The target is the YhcG N-terminal domain-containing protein from Burkholderiaceae, and the binder is an 86-residue minibinder.

Target sequence: MTDNLPNGSWGEDYKRWLAELKQRVERARLRAATSVNRELVTLYWQIGREILDRQRRQGWGAGVIDQLATDLKAAFPDMRGFSPRNLKYMRALAQAWPDVEFVQQPAAQLPWFHLCTLLDKVKDQEQRSWYADKTLEHGWSRQVLTMQIETAANREPAAP

Starting binder sequence: NEEVEELGEQVESQLSVLRRLAKESDESAREFIESARAEFEEAVAEMEEELAEADEDEEEEIVDDYADYFSMLFKFIVAKARRRNQ

Every structure, contact and binding outcome described here was computed, and none has been tested at the bench.

## E49H + Y66M + F76H

The first variant changed three binder positions. On helix 2, E49 packed on the target's Q143 and made a hydrogen bond to it through its own backbone. On helix 3, Y66 lay against F113, while F76 sat among A28, R29, E39, L40 and L43 of the target. Histidine replaced E49 and F76, and methionine replaced Y66.

This variant is predicted to bind more weakly than the starting binder, which stayed the working design. The model did not place it reliably on the target, so the new side chains' contacts cannot be read. One plausible factor is F76H, which puts a more polar ring among the target's leucines, but the three substitutions were not separated.

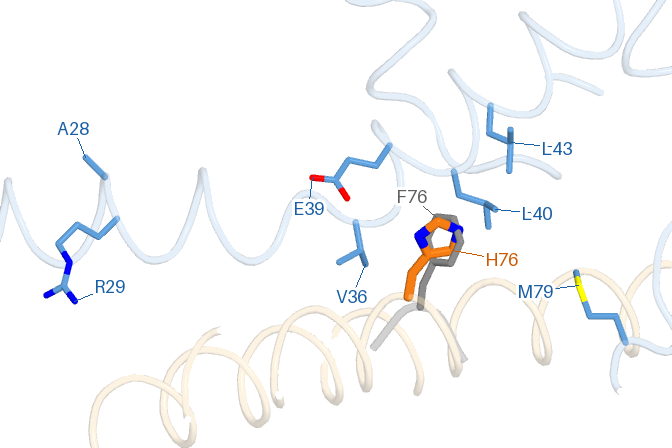
Close-up of F76H, with the old side chain in gray, the new one in orange, and target residues A28, R29, V36, E39, L40, L43 and M79 in blue. Each close-up shows one of several predicted models, with close polar atoms joined by dashes; some don't hold up in repeat predictions, and the text doesn't count them.

## E49D + S71I + I77V

Here E49, still beside Q143, was shortened to aspartate. S71 on helix 3, which touched R80 in a target loop, became isoleucine, and I77, which packed on V36, became valine.

The predicted binding was much weaker, and the working design was kept. Again the placement was too uncertain to show what the new residues touch. S71I may have hurt by setting a greasy side chain against a charged arginine, though the shorter side chains at 49 and 77 could have contributed just as well.

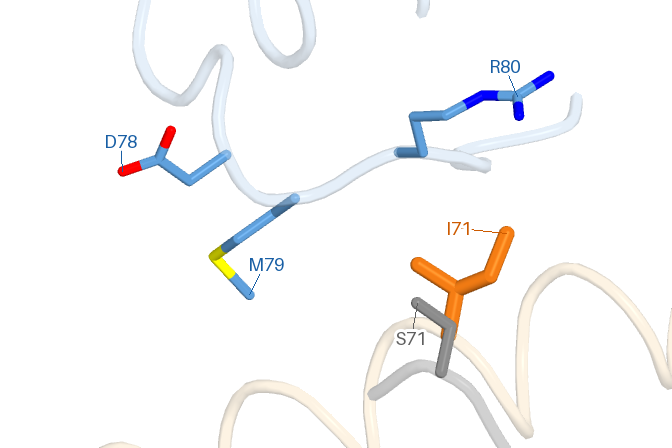
Close-up of S71I, with target residues D78, M79 and R80.

## A36L + E39R + K75T

Two of these substitutions fell on helix 2. A36 packed on the target's V36, and the binder's E39 hydrogen-bonded to S35 and to the backbone of N37, near the start of a target helix. The third, on helix 3, replaced K75, which rested on D78.

With leucine, arginine and threonine in those places, the variant is predicted to bind far more weakly, so the working design did not change. No dependable set of new contacts came out of the model. A likely contributor is E39R, which reverses the charge at a position that had held two hydrogen bonds, but the result belongs to the group.

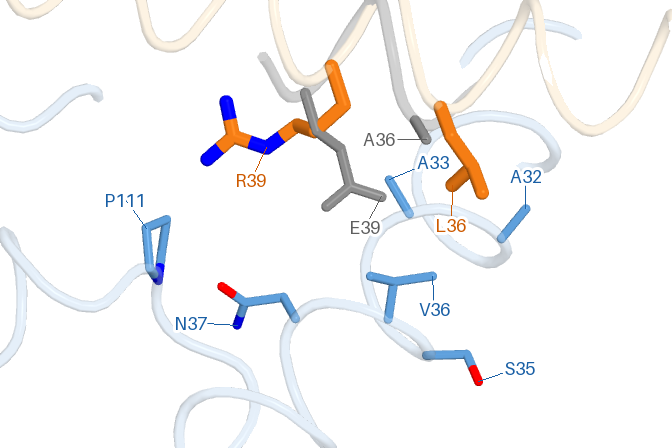
Close-up of E39R and A36L, with target residues A32, A33, S35, V36, N37 and P111.

## F32L + K80V + R83A

F32 on helix 2 packed on V36. Near the end of helix 3, K80 hydrogen-bonded to the backbone of A28 and R31, and R83 to the backbone of L30. Leucine, valine and alanine took their places.

Much weaker binding was predicted, and the working design stood. The variant had no trustworthy pose of its own from which to read contacts. All three replacements are smaller than the residues they displaced, so the combined loss of side-chain bulk may be the reason, without showing which position mattered most.

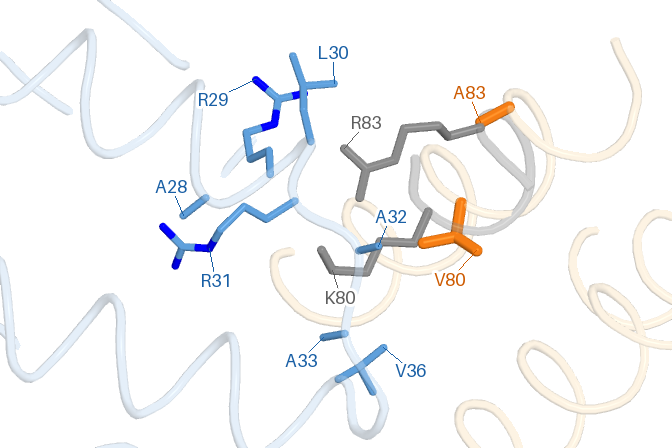
Close-up of K80V and R83A, with the variant laid onto the earlier design's pose and target residues A28, R29, L30, R31, A32, A33 and V36 shown.

## K80Y + R83K

The same two helix 3 positions were changed again, this time to larger side chains: K80 to tyrosine and R83 to lysine. As before, the originals held hydrogen bonds to the backbone of A28, R31 and L30.

The variant is predicted to bind about as tightly as the working design, and was not carried forward. Y80 now packed on T34, while K83 had no lasting contact with the target. The original hydrogen bonds were gone at no visible cost, which suggests that they were not essential, or that the tyrosine's packing made up for them.

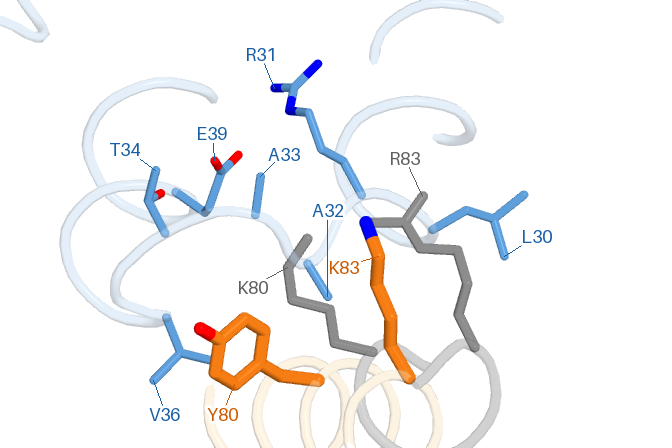
Close-up of K80Y and R83K, with target residues L30, R31, A32, A33, T34, V36 and E39.

## Q10E + E50H + K80Y

K80Y returned with two new partners. Q10 on helix 1 only grazed the target's R80. E50 on helix 2 packed on R142 and formed a salt bridge with it. They became glutamate and histidine.

This variant is predicted to bind far more tightly, and it became the working design. E10 formed a salt bridge with R80, H50 still packed on R142, and the neighboring E53 picked up a salt bridge to R142. Y80 made only slight contact with the target's E39. The likeliest reason is better charge pairing with the target's arginines. K80Y had brought no gain alongside R83K, but no variant separated the three substitutions here.

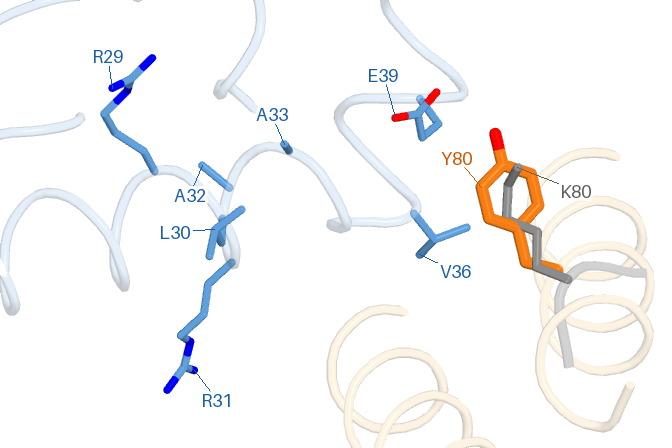
Close-up of K80Y, with target residues R29, L30, R31, A32, A33, V36 and E39.

## H50F + D68L

The newly introduced H50, packed on R142, was replaced by phenylalanine. On helix 3, D68 packed on R80 and G81 and hydrogen-bonded to S83, all in a target loop; it became leucine.

Predicted binding dropped sharply, leaving the working design in place. The new contacts could not be determined with any confidence. Both substitutions swapped a polar side chain for a hydrophobic one beside an arginine, and leucine cannot make the side-chain hydrogen bond that D68 made to S83. That mismatch in polarity is a reasonable explanation for the pair.

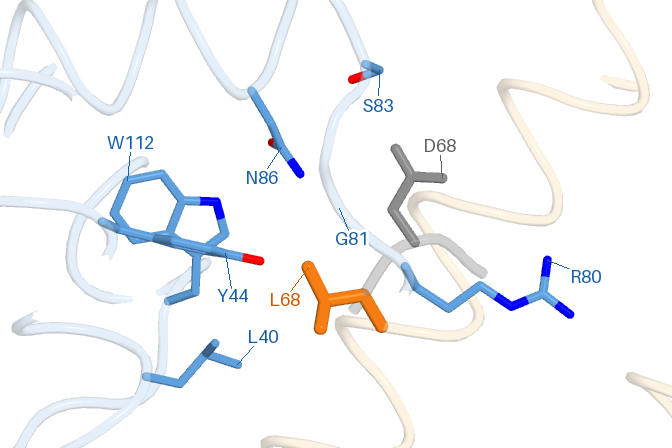
Close-up of D68L, with target residues L40, Y44, R80, G81, S83, N86 and W112.

## Y66I + K75Y

Both positions lie on helix 3. Y66 packed on F113, and K75 packed on D78. Isoleucine and tyrosine were put in.

The variant is predicted to bind much more weakly, and the working design remained. Yet I66 still packed on F113, and Y75 even gained a hydrogen bond to the backbone of D78 along with packing on M79. Elsewhere, the binder's E39 lost its hydrogen bond to the backbone of N37. These contacts do not account for so large a drop. Losing the aromatic ring that faced F113 may be part of it.

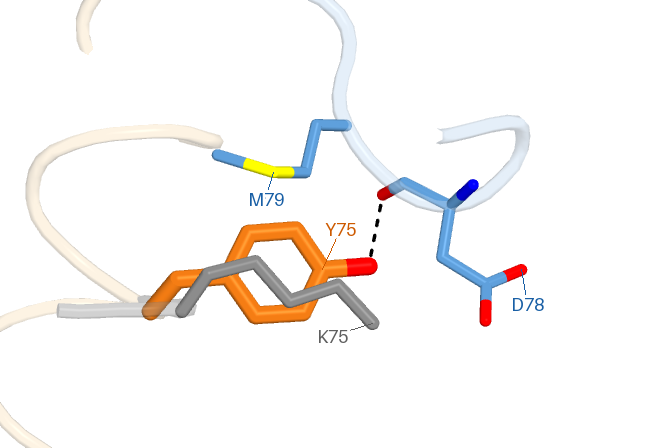
Close-up of K75Y, with target residues D78 and M79.

## F76R

This substitution was made alone. F76 packed on V36, E39, L40 and L43 of the target, a mostly hydrophobic patch, and arginine replaced it.

Binding was predicted to be far weaker, and the working design was retained. The arginine's own contacts could not be established. Because nothing else changed, the loss can be assigned to this position, and the probable reason is that a charged side chain is poorly suited to a patch lined by valine and leucines.

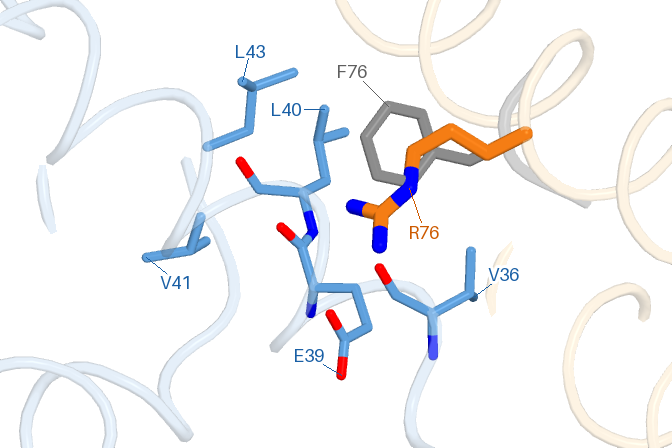
Close-up of F76R, with the variant laid onto the earlier design's pose and target residues V36, E39, L40, V41 and L43 shown.

## H50D

Position 50 was changed by itself, from histidine, which packed on R142, to aspartate.

The variant is predicted to bind more weakly, so H50 stayed. D50 did form a salt bridge with R142, but E53 lost the one it had. The arginine seems to have traded one acidic partner for another rather than gaining a second, which would explain the lack of benefit but not fully the loss.

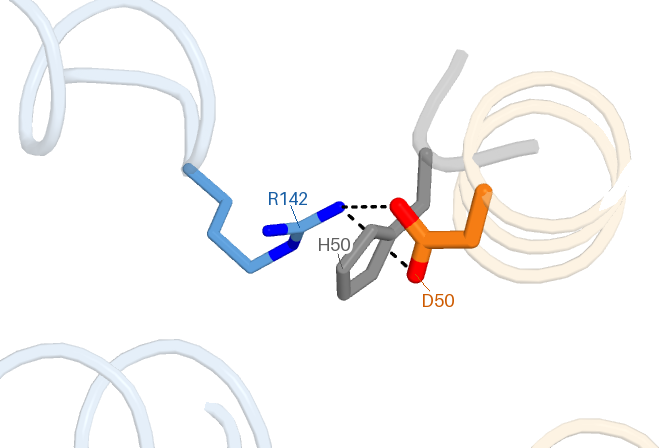
Close-up of H50D, with target residue R142.

## K75S

K75 still packed on D78 in the target loop. Serine, much smaller and uncharged, replaced it as the only substitution.

This variant is predicted to bind more tightly, and it became the working design. S75 hydrogen-bonded to both R29 and D78, and nearby S71 gained a hydrogen bond to the backbone of D78. A short polar side chain probably suits this spot because it can make hydrogen bonds without taking up much room.

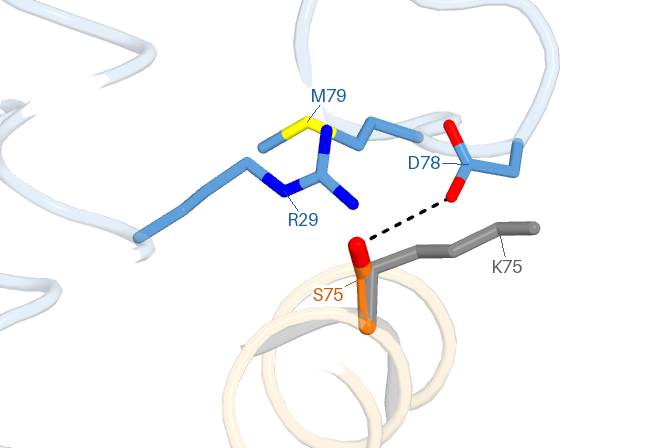
Close-up of K75S, with target residues R29, D78 and M79.

## Y80L

In the working design, Y80 packed on A32 in a target loop. Leucine was tested there alone.

Weaker binding was predicted, and Y80 was kept. L80 packed on L30 as well as A32, but F76 no longer reached M79. Contact at position 80 itself was therefore not lost. The smaller side chain, without the tyrosine's ring, may support its surroundings less well.

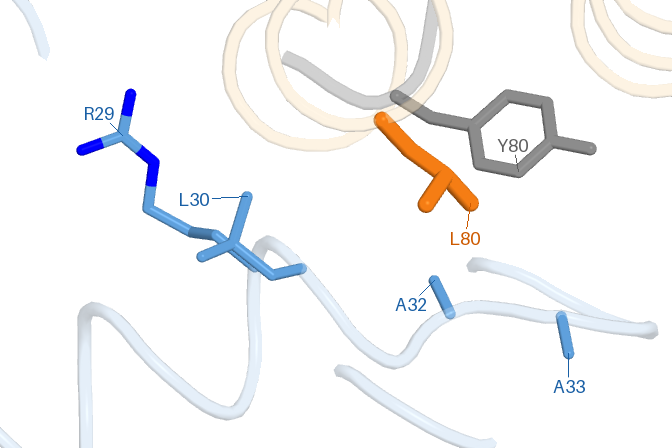
Close-up of Y80L, with target residues R29, L30, A32 and A33.

## D68Q + L73M

D68 again packed on R80 and G81 and hydrogen-bonded to S83. L73, also on helix 3, packed on V36 and L40. They became glutamine and methionine.

The pair is predicted to bind more tightly, and it became the working design. Q68 kept the hydrogen bond to S83 and the packing on R80, and M73 kept V36 but not L40. S71 lost its hydrogen bond to the backbone of D78. With fewer contacts overall, the list does not explain the improvement. It does show that position 68 can lose its charge while keeping its polar contact.

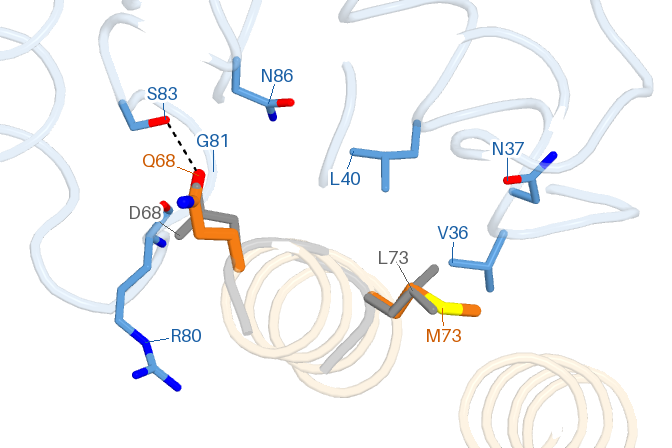
Close-up of D68Q and L73M, with target residues V36, N37, L40, R80, G81, S83 and N86.

## E46D + Y69F

E46 on helix 2 packed on R142. Y69 on helix 3 hydrogen-bonded to N37 and packed on L40, W112 and F113. Aspartate and phenylalanine replaced them.

Predicted binding was essentially unchanged, and the working design was not replaced. D46 added a salt bridge to R142, and M73 regained L40. F69 kept its three packing partners but, lacking a hydroxyl, lost the hydrogen bond to N37. These gains and losses may have cancelled out.

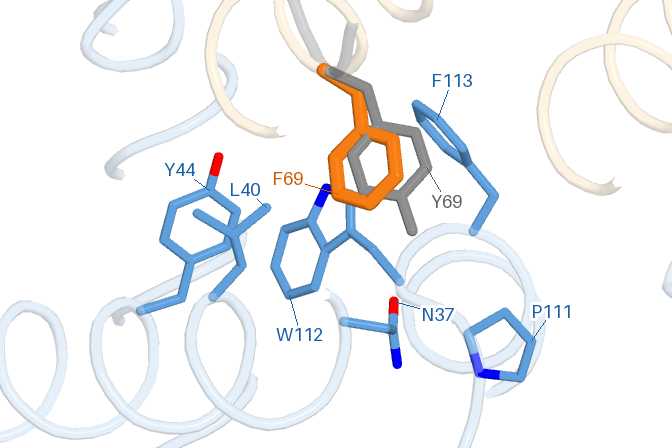
Close-up of Y69F, with target residues N37, L40, Y44, P111, W112 and F113.

## L7R + Y69F

Y69F was tried again from the same working design, now with L7R. L7 on helix 1 had no steady contact with the target, while Y69 had the contacts just described.

The variant is predicted to bind about as tightly as the working design, which was kept. R7 came near the target's R80, a pairing of like charges. F69 lost N37 again but touched Y44 as well as L40, W112 and F113, and M73 again reached L40. The added aromatic and hydrophobic packing may have offset the lost hydrogen bond.

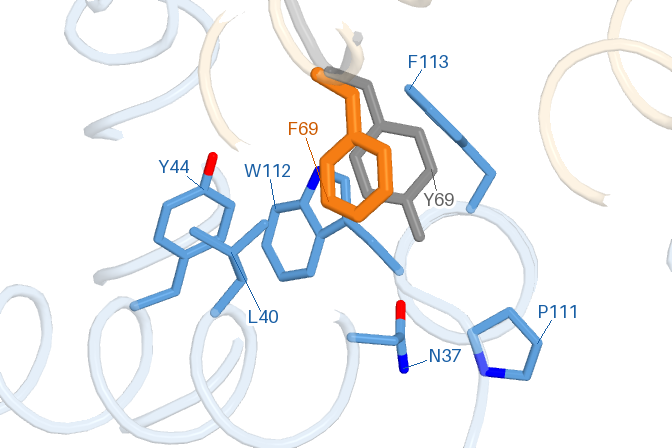
Close-up of Y69F, with target residues N37, L40, Y44, P111, W112 and F113.

## The best design

The best design was the one carrying Q10E, E50H, D68Q, L73M, K75S and K80Y. It is predicted to bind far more tightly than the starting binder.

Final binder sequence: NEEVEELGEEVESQLSVLRRLAKESDESAREFIESARAEFEEAVAEMEEHLAEADEDEEEEIVDDYAQYFSMMFSFIVAYARRRNQ

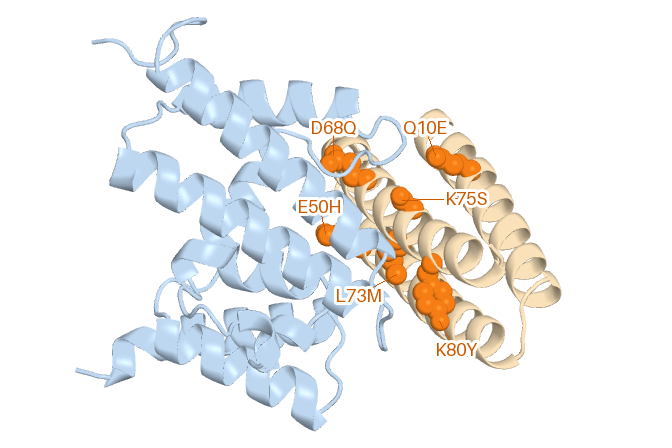
The whole final complex, with the target in pale blue, the binder in pale orange, and the side chains that differ from the start as orange spheres.

## What this target wants from a binder

The predictions favor a hydrophobic, largely aromatic center on helix 3. F76 is the clearest case: arginine alone weakened predicted binding greatly, and histidine appeared in a weaker group. Y66 faces F113, and both variants that removed its ring did worse, though always with other changes. At position 69 the ring seems to matter more than the hydroxyl, since phenylalanine held even in two pairs.

Around that center, the target's arginines favor acidic partners: E10 for R80, E53 for R142, and E61 and D65 for R85. More acid is not always better, as H50 outdid aspartate beside R142. Phenylalanine there, paired with D68L, did much worse.

Facing the target's 78–83 loop, small or polar side chains look best. Serine at 75 is supported on its own, while threonine and tyrosine there appeared only in weaker groups. Glutamine at 68 keeps the contact with S83. Tyrosine at 80 is favored over leucine, although the original lysine was not clearly inferior.

What to avoid, on these predictions, is charge in the F76 patch, hydrophobic side chains beside R80 and R142, and trimming several contact residues at once. The binder's E39, with its hydrogen bonds to S35 and the N37 backbone, is also worth keeping, though its replacement was tested only in a group.